User: What surface of the Hpt protein from Sediminispirochaeta does this nanobody cover?

Target: MRCMETIIHFDAAESALRLDRETLLMLLDAFFSTREDYIKPIKGAIESRDAEALRSEAHRLKGAANNLRVTKIGTLAQTLEKSSSDADPSLLLSTLEQIEVSFSAGEKELSVLKSEV

Starting nanobody: EVQLVESGGGVVQPGGSLRLSCAASGSTFRPFIMAWYRQAPGKQRELVALIYGEDFIISADSVKGRFTISRVNAKDTVYLQMNSLRPEDTALYYCYMLFSYDDGSEAYWGQGTLVTVSS

Co-folded model of the target and the binder:
Amino acid sequence: MRCMETIIHFDAAESALRLDRETLLMLLDAFFSTREDYIKPIKGAIESRDAEALRSEAHRLKGAANNLRVTKIGTLAQTLEKSSSDADPSLLLSTLEQIEVSFSAGEKELSVLKSEV
Amino acid sequence: EVQLVESGGGVVQPGGSLRLSCAASGSTFRPFIMAWYRQAPGKQRELVALIYGEDFIISADSVKGRFTISRVNAKDTVYLQMNSLRPEDTALYYCYMLFSYDDGSEAYWGQGTLVTVSS
């Protein structure tokens, strides 16, 4: 089974951020290596049914992911943000699981990008 | 339109210190990334230091322990404290900021402030 969905849109990020490859790789590494700083607060907000905290934390993840053109995670975070006050907790947790899978897939992509040149 | 204005450059003897500042105007959002780059004559522009988010910092190995990047709380201002300056630090120093919004981001570069470390 080949990877059908790109997590890191690296060429788009280079163009949009107007930064060198080396700096962009360092920023992406920072984003992925700090994944728990996003995941833990989101999970806690879902479990405690704190819609305002969920919306706020999902918004923060959406911004960080989209700025680095990690758009799958950004889209999933937007889903959490927009659904924070009225969605079934099992649906919210399912969306968070997709975020976690996407982080893991992106970490693999980043490892490959860092090994190139 | 966002404009970045650097200040604080000048001429200093080796071992001296300078503090660079960069302020943004015209922004309705807080910068997501703020950085200092430098370009010496005949060389490519290189990263000096960068703040990602609130307090995640990346610094070039050549300046670690000597230069400190910082931001003022909730402001569009970034600083670079430069200590123990060396002649090889002579360069035009550029401010960079990335501003984010719901469906995108926009990067801005300043015009640069000159730092000369004369031996």

Advisor: It covers a largely hydrophobic helical patch, including target L17, M26, L27, A30, A64 and L68, bordered by polar N67, the R18–D20 loop and R69. Numbering is sequential along each chain, not an antibody scheme. All structures here are computed, and the effects on binding are predictions from those models, not measurements.

User: What does the nanobody edit pair L50→S/S105→E do?

Advisor: It is predicted to bind far worse, with no reliable pose. Binder L50 in CDR2 originally rests against target L27, and S105 in CDR3 hydrogen-bonds to target R69. Serine may leave a hydrophobic gap, but either edit could be responsible.

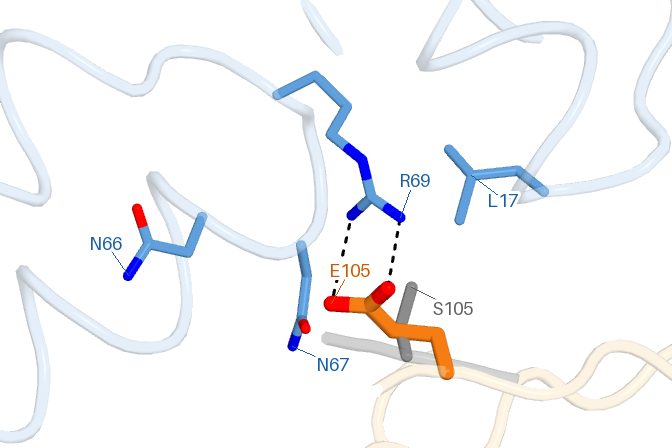
S105→E near target N67 and R69, with the old side chain gray, the new one orange and target residues blue. Throughout, dashed lines are the polar contacts of just the one model drawn; the description keeps to bonds found in a majority of the models.

User: And Y52→M/L98→F/G104→S?

Advisor: The modelled interaction gets stronger, making this the working design. In CDR2, M52 keeps tyrosine's contacts with target L27 and L68 but loses F31. In CDR3, F98 extends leucine's reach from target L17 to A16 and N67, while S104 gives up a faint N67 contact. Binder I33 also gains target L17. The broader ring plausibly helps, though no edit is isolated.

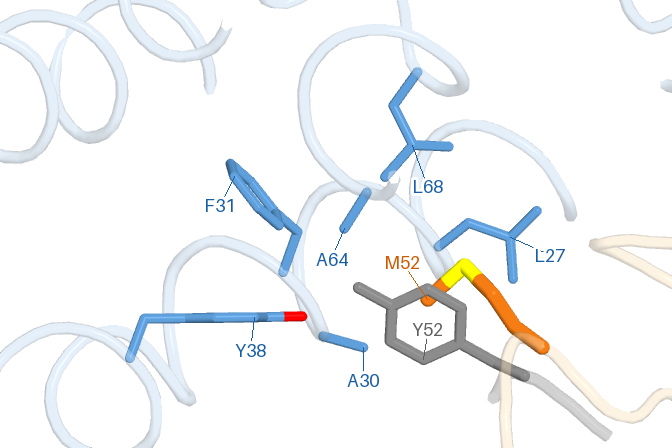
Y52→M beside target L27, F31 and L68.

User: What about F32→L/F56→R?

Advisor: Predicted binding is much worse. In CDR1, L32 keeps target N67 but loses A64. In CDR2, R56 still meets target A30, putting a charge against a nonpolar residue. Binder S105 also loses its bond to target R69.

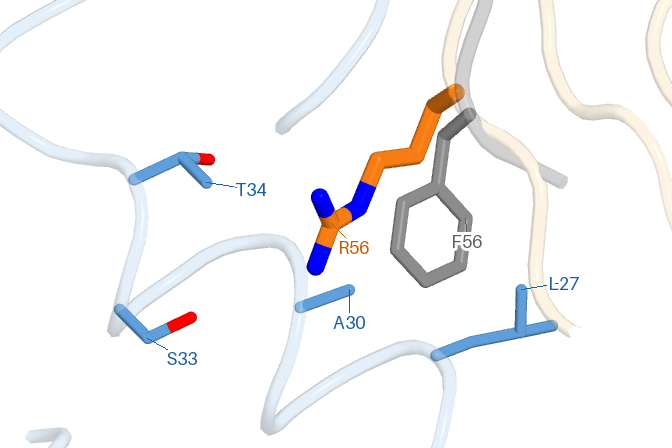
F56→R near target L27 and A30.

User: How does L50→F/Y96→Q fare?

Advisor: The modelled interaction weakens sharply, and no dependable pose emerges. In the working design, CDR3's Y96 lies against target L19 and hydrogen-bonds to the L17 backbone. Glutamine lacks its ring, while phenylalanine may crowd target L27.

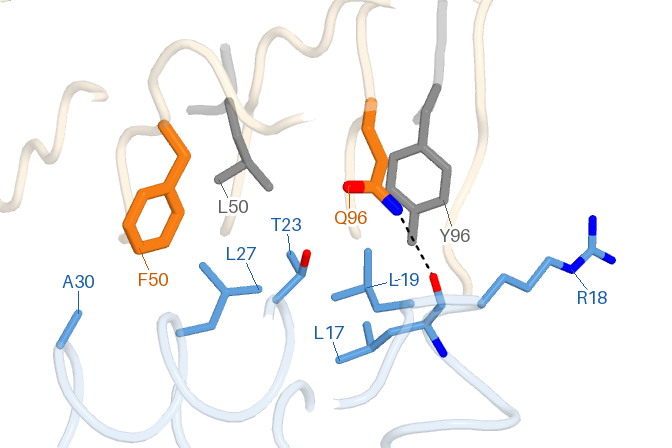
L50→F/Y96→Q near target L17, L19 and L27.

User: And I58→L/Y96→R/S105→G?

Advisor: This is predicted to bind far worse. CDR2's L58 adds target L27 to M26, but R96 trades tyrosine's contacts for a bond to the target R18 backbone, and G105 loses R69. The binder shifts, and framework Y37 leaves target L19, D20 and T23, suggesting that this loop is an anchor.

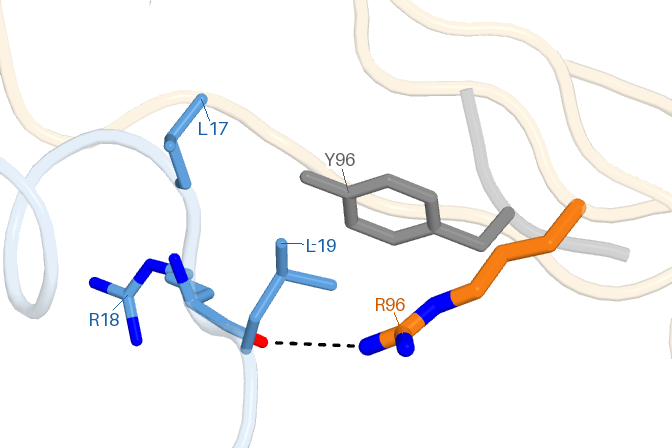
Y96→R beside target L17, R18 and L19.

User: What happens with M34→A/Y101→D?

Advisor: It is predicted to bind better and becomes the working design. Neither position, in CDR1 and CDR3 respectively, touches the target consistently before or after, and binder F98 loses target A16. The contacts do not explain the gain.

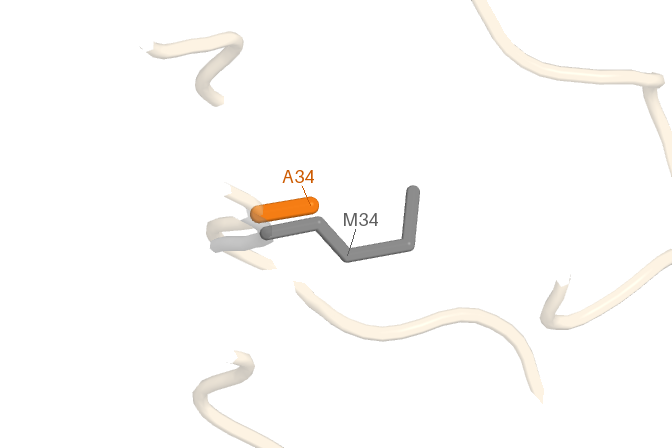
M34→A, with no target residue close enough to show.

User: Next, F32→Y/F98→L/D101→N?

Advisor: The modelled interaction gets weaker. Y32 preserves contact with target A64 and N67, and N101 stays clear of the target. L98 keeps target L17 but loses N67, and binder I33 loses L17, which fits a benefit from phenylalanine at 98.

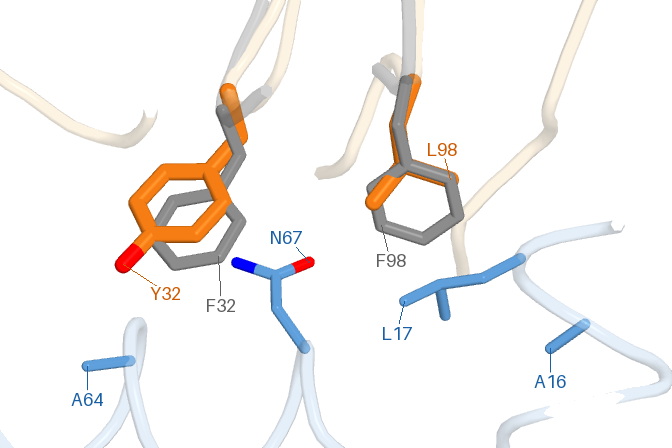
F32→Y/F98→L among target A16, L17, A64 and N67.

User: And F98→W/S100→A?

Advisor: Predicted binding becomes far worse. W98 adds target A16, but A100 in CDR3 only touches target N67, lacking the hydroxyl that bonded to it. Binder I33 and M52 lose target L17 and L68 respectively. The missing bond, the extra bulk or both may be responsible.

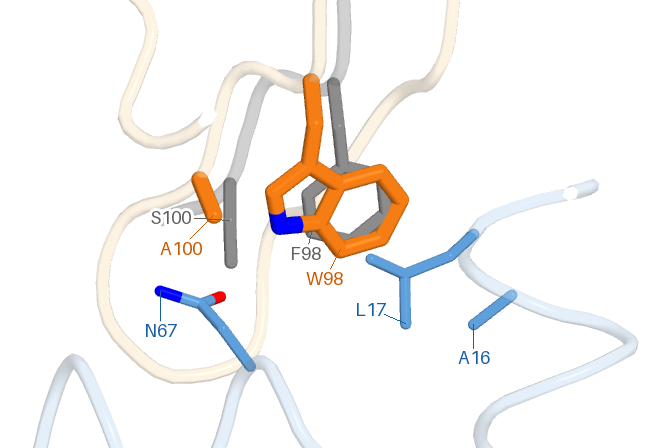
F98→W/S100→A near target A16, L17 and N67.

User: What does I33→V/L50→R do?

Advisor: It is predicted to bind much worse, without a trustworthy pose. Valine shortens the CDR1 side chain that meets target L17, and arginine brings charge where leucine met target L27, probably a poor match.

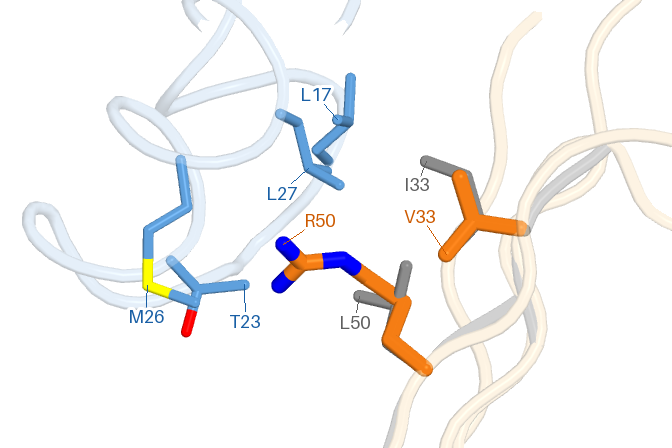
I33→V/L50→R near target L17 and L27, with the variant laid onto the earlier pose.

User: How about L50→W/F98→I?

Advisor: The modelled interaction is far weaker, and the pose is uncertain. Tryptophan may be too large beside target L27, while isoleucine removes the ring spanning target L17 and N67.

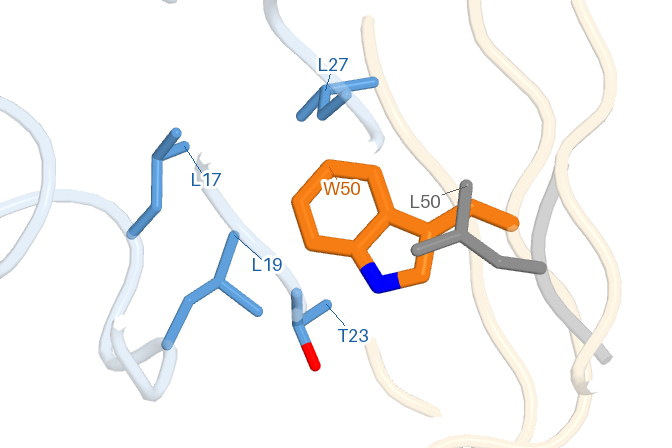
L50→W near target L19, T23 and L27.

User: And I33→K/F98→Y?

Advisor: This pair is predicted to bind far worse, again with no reliable placement. Both original side chains touch target L17, and a charge or hydroxyl may be costly to bury against that leucine.

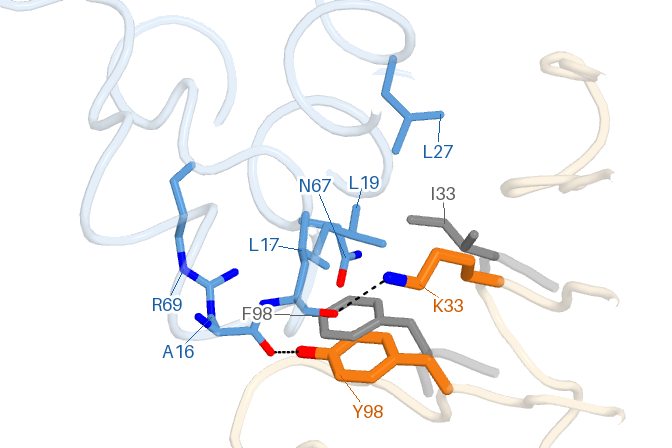
I33→K/F98→Y around target L17, L27 and N67.

User: What follows from F32→Y/Y96→M?

Advisor: The modelled interaction gets much weaker. Y32 keeps its contacts and adds a hydrogen bond to target Y38, but M96 only grazes target L17, losing the backbone bond and L19. The binder shifts: Y37 swaps its usual partners for the target L17 backbone, and framework R45 approaches the like-charged target R18.

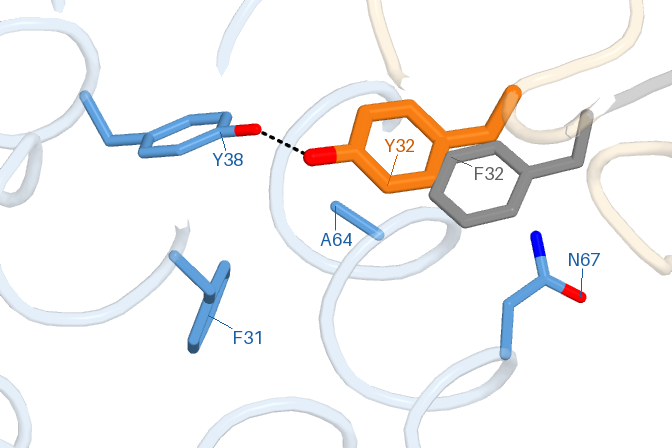
F32→Y beside target Y38, A64 and N67.

User: And Y96→S/S105→E?

Advisor: It is predicted to bind worse. E105 replaces serine's hydrogen bond to target R69 with a salt bridge, a backbone bond and packing. However, S96 has no lasting target contact, and binder Y37 and R45 shift as in the previous trial. The favorable charge pair apparently cannot compensate.

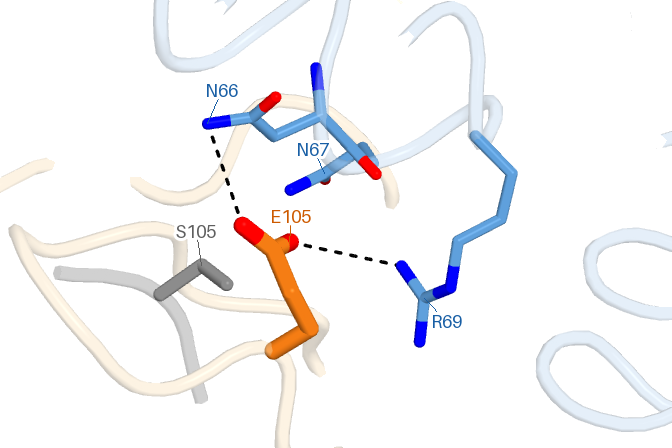
S105→E near target N67 and R69, with the old binder laid onto the new pose.

User: What about F32→L/Y96→P/A107→P?

Advisor: Predicted binding is far worse. L32 keeps target A64 and bonds to N67 through its backbone, but P96 loses contact. In CDR3, P107 touches target A16 instead of L17 and R18, losing a backbone bond to R18; proline has no amide hydrogen to donate. The pose shifts, again displacing binder Y37.

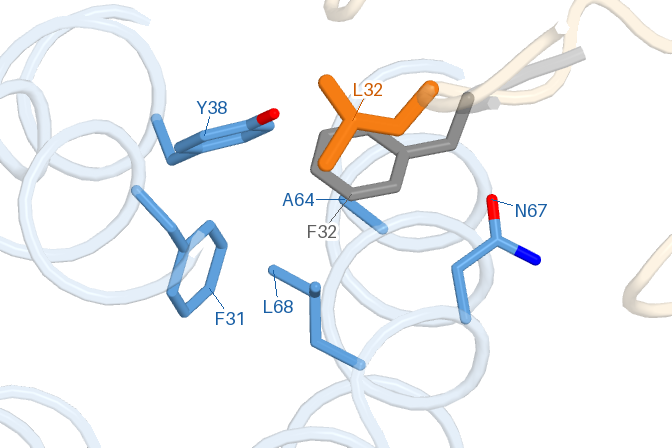
F32→L near target A64 and N67, with the old binder laid onto the new pose.

User: What does L50→Y do alone?

Advisor: The modelled interaction becomes far weaker, with no credible pose. This single edit shows that position 50 is sensitive in itself. Since smaller, charged and aromatic replacements all accompany uncertain poses, the space beside target L27 probably suits leucine's size and hydrophobicity.

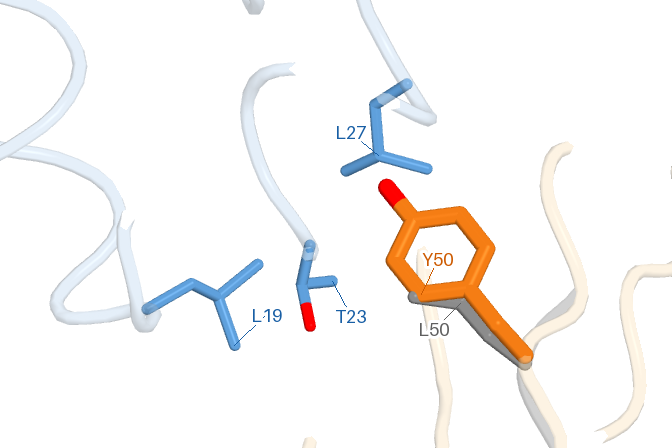
L50→Y near target T23 and L27, with the variant laid onto the earlier pose.

User: And S100→E?

Advisor: It is predicted to bind much worse. Glutamate touches target N67 but loses serine's hydrogen bond, although binder F98 regains target A16. Alanine also lost that bond, so a short, well-placed hydroxyl seems important.

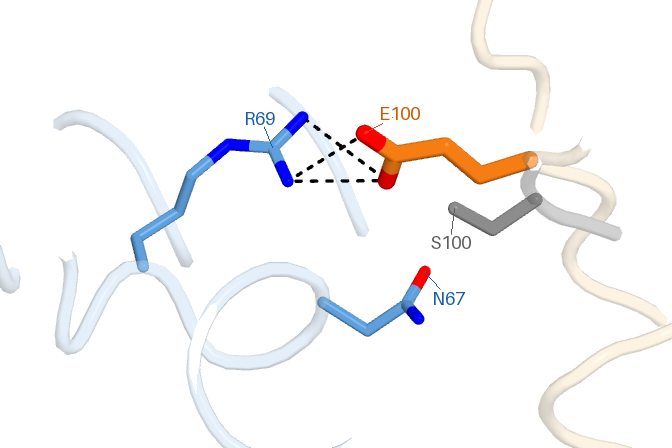
S100→E near target N67 and R69.

User: How does F98→M fare?

Advisor: The modelled interaction weakens greatly. Methionine still touches target L17 and N67, but binder A107 loses its backbone bond to target R18. The rigid ring may support CDR3 in a way a flexible chain cannot.

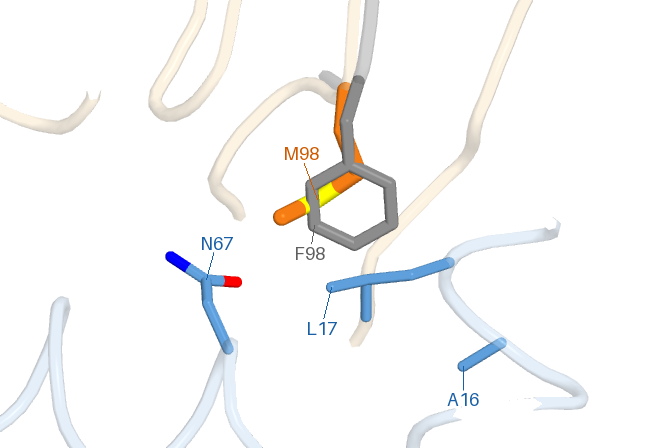
F98→M beside target A16, L17 and N67.

User: What about I58→Y?

Advisor: This is predicted to bind better and becomes the working design. Tyrosine keeps isoleucine's contact with target M26, while binder F56 gains M26 and framework L47 gains target T23. Aromatic rings pair well with methionine, and this one may settle its neighbors against the helix.

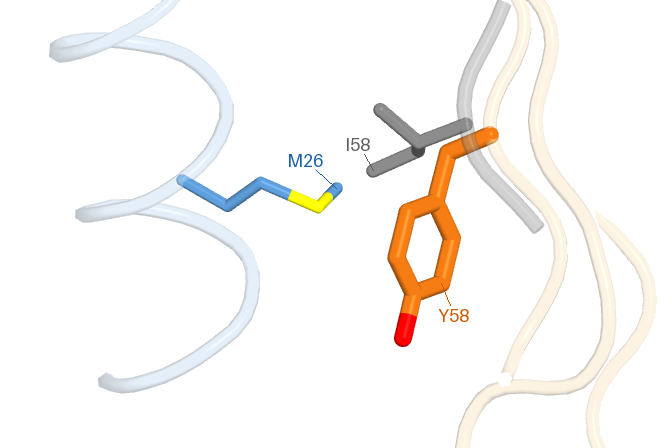
I58→Y beside target M26.

User: And F56→Y/Y96→F/S105→R?

Advisor: The modelled interaction gets far weaker. Y56 keeps target A30 but loses M26 and L27. F96 retains target L19 but, lacking a hydroxyl, loses the L17 backbone bond. R105 loses target R69, perhaps through charge repulsion, and binder A107's bond to target R18 disappears. These effects cannot be separated.

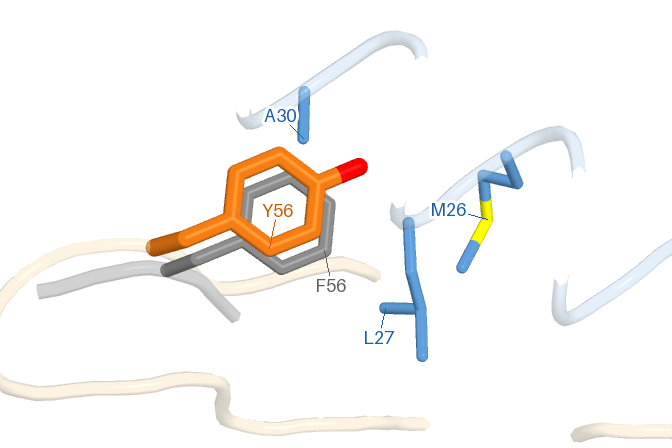
F56→Y near target M26, L27 and A30.

User: Which design comes out best overall?

Advisor: The working design carrying M34→A/Y52→M/I58→Y/L98→F/Y101→D/G104→S. It is predicted to bind far better than the start, with a confidently modelled interface.

Final nanobody: EVQLVESGGGVVQPGGSLRLSCAASGSTFRPFIAAWYRQAPGKQRELVALIMGEDFIYSADSVKGRFTISRVNAKDTVYLQMNSLRPEDTALYYCYMFFSDDDSSEAYWGQGTLVTVSS

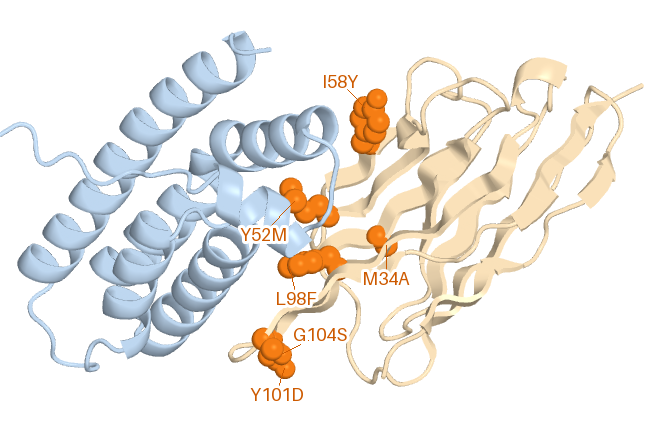
The whole final complex, with the target pale blue, the binder pale orange and side chains that differ from the start as orange spheres.

User: What does this target want from a binder?

Advisor: The predictions favor a fitted hydrophobic center: binder L50 and M52 against target L27, F56 and Y58 around target M26, I33 and F98 against target L17, and F32 over target A64 and N67.

Around it, they favor precise hydrogen bonds. Binder Y37 and Y96, with the A107 and framework W109 contacts, hold the target's L17–T23 stretch, while the small hydroxyls of S100 and S105 meet target N67 and R69.

Single edits argue against tyrosine at 50, methionine at 98 and glutamate at 100. Combined edits suggest, less firmly, avoiding other replacements of L50, charges on the hydrophobic patch, and any loss of Y96's ring or hydroxyl.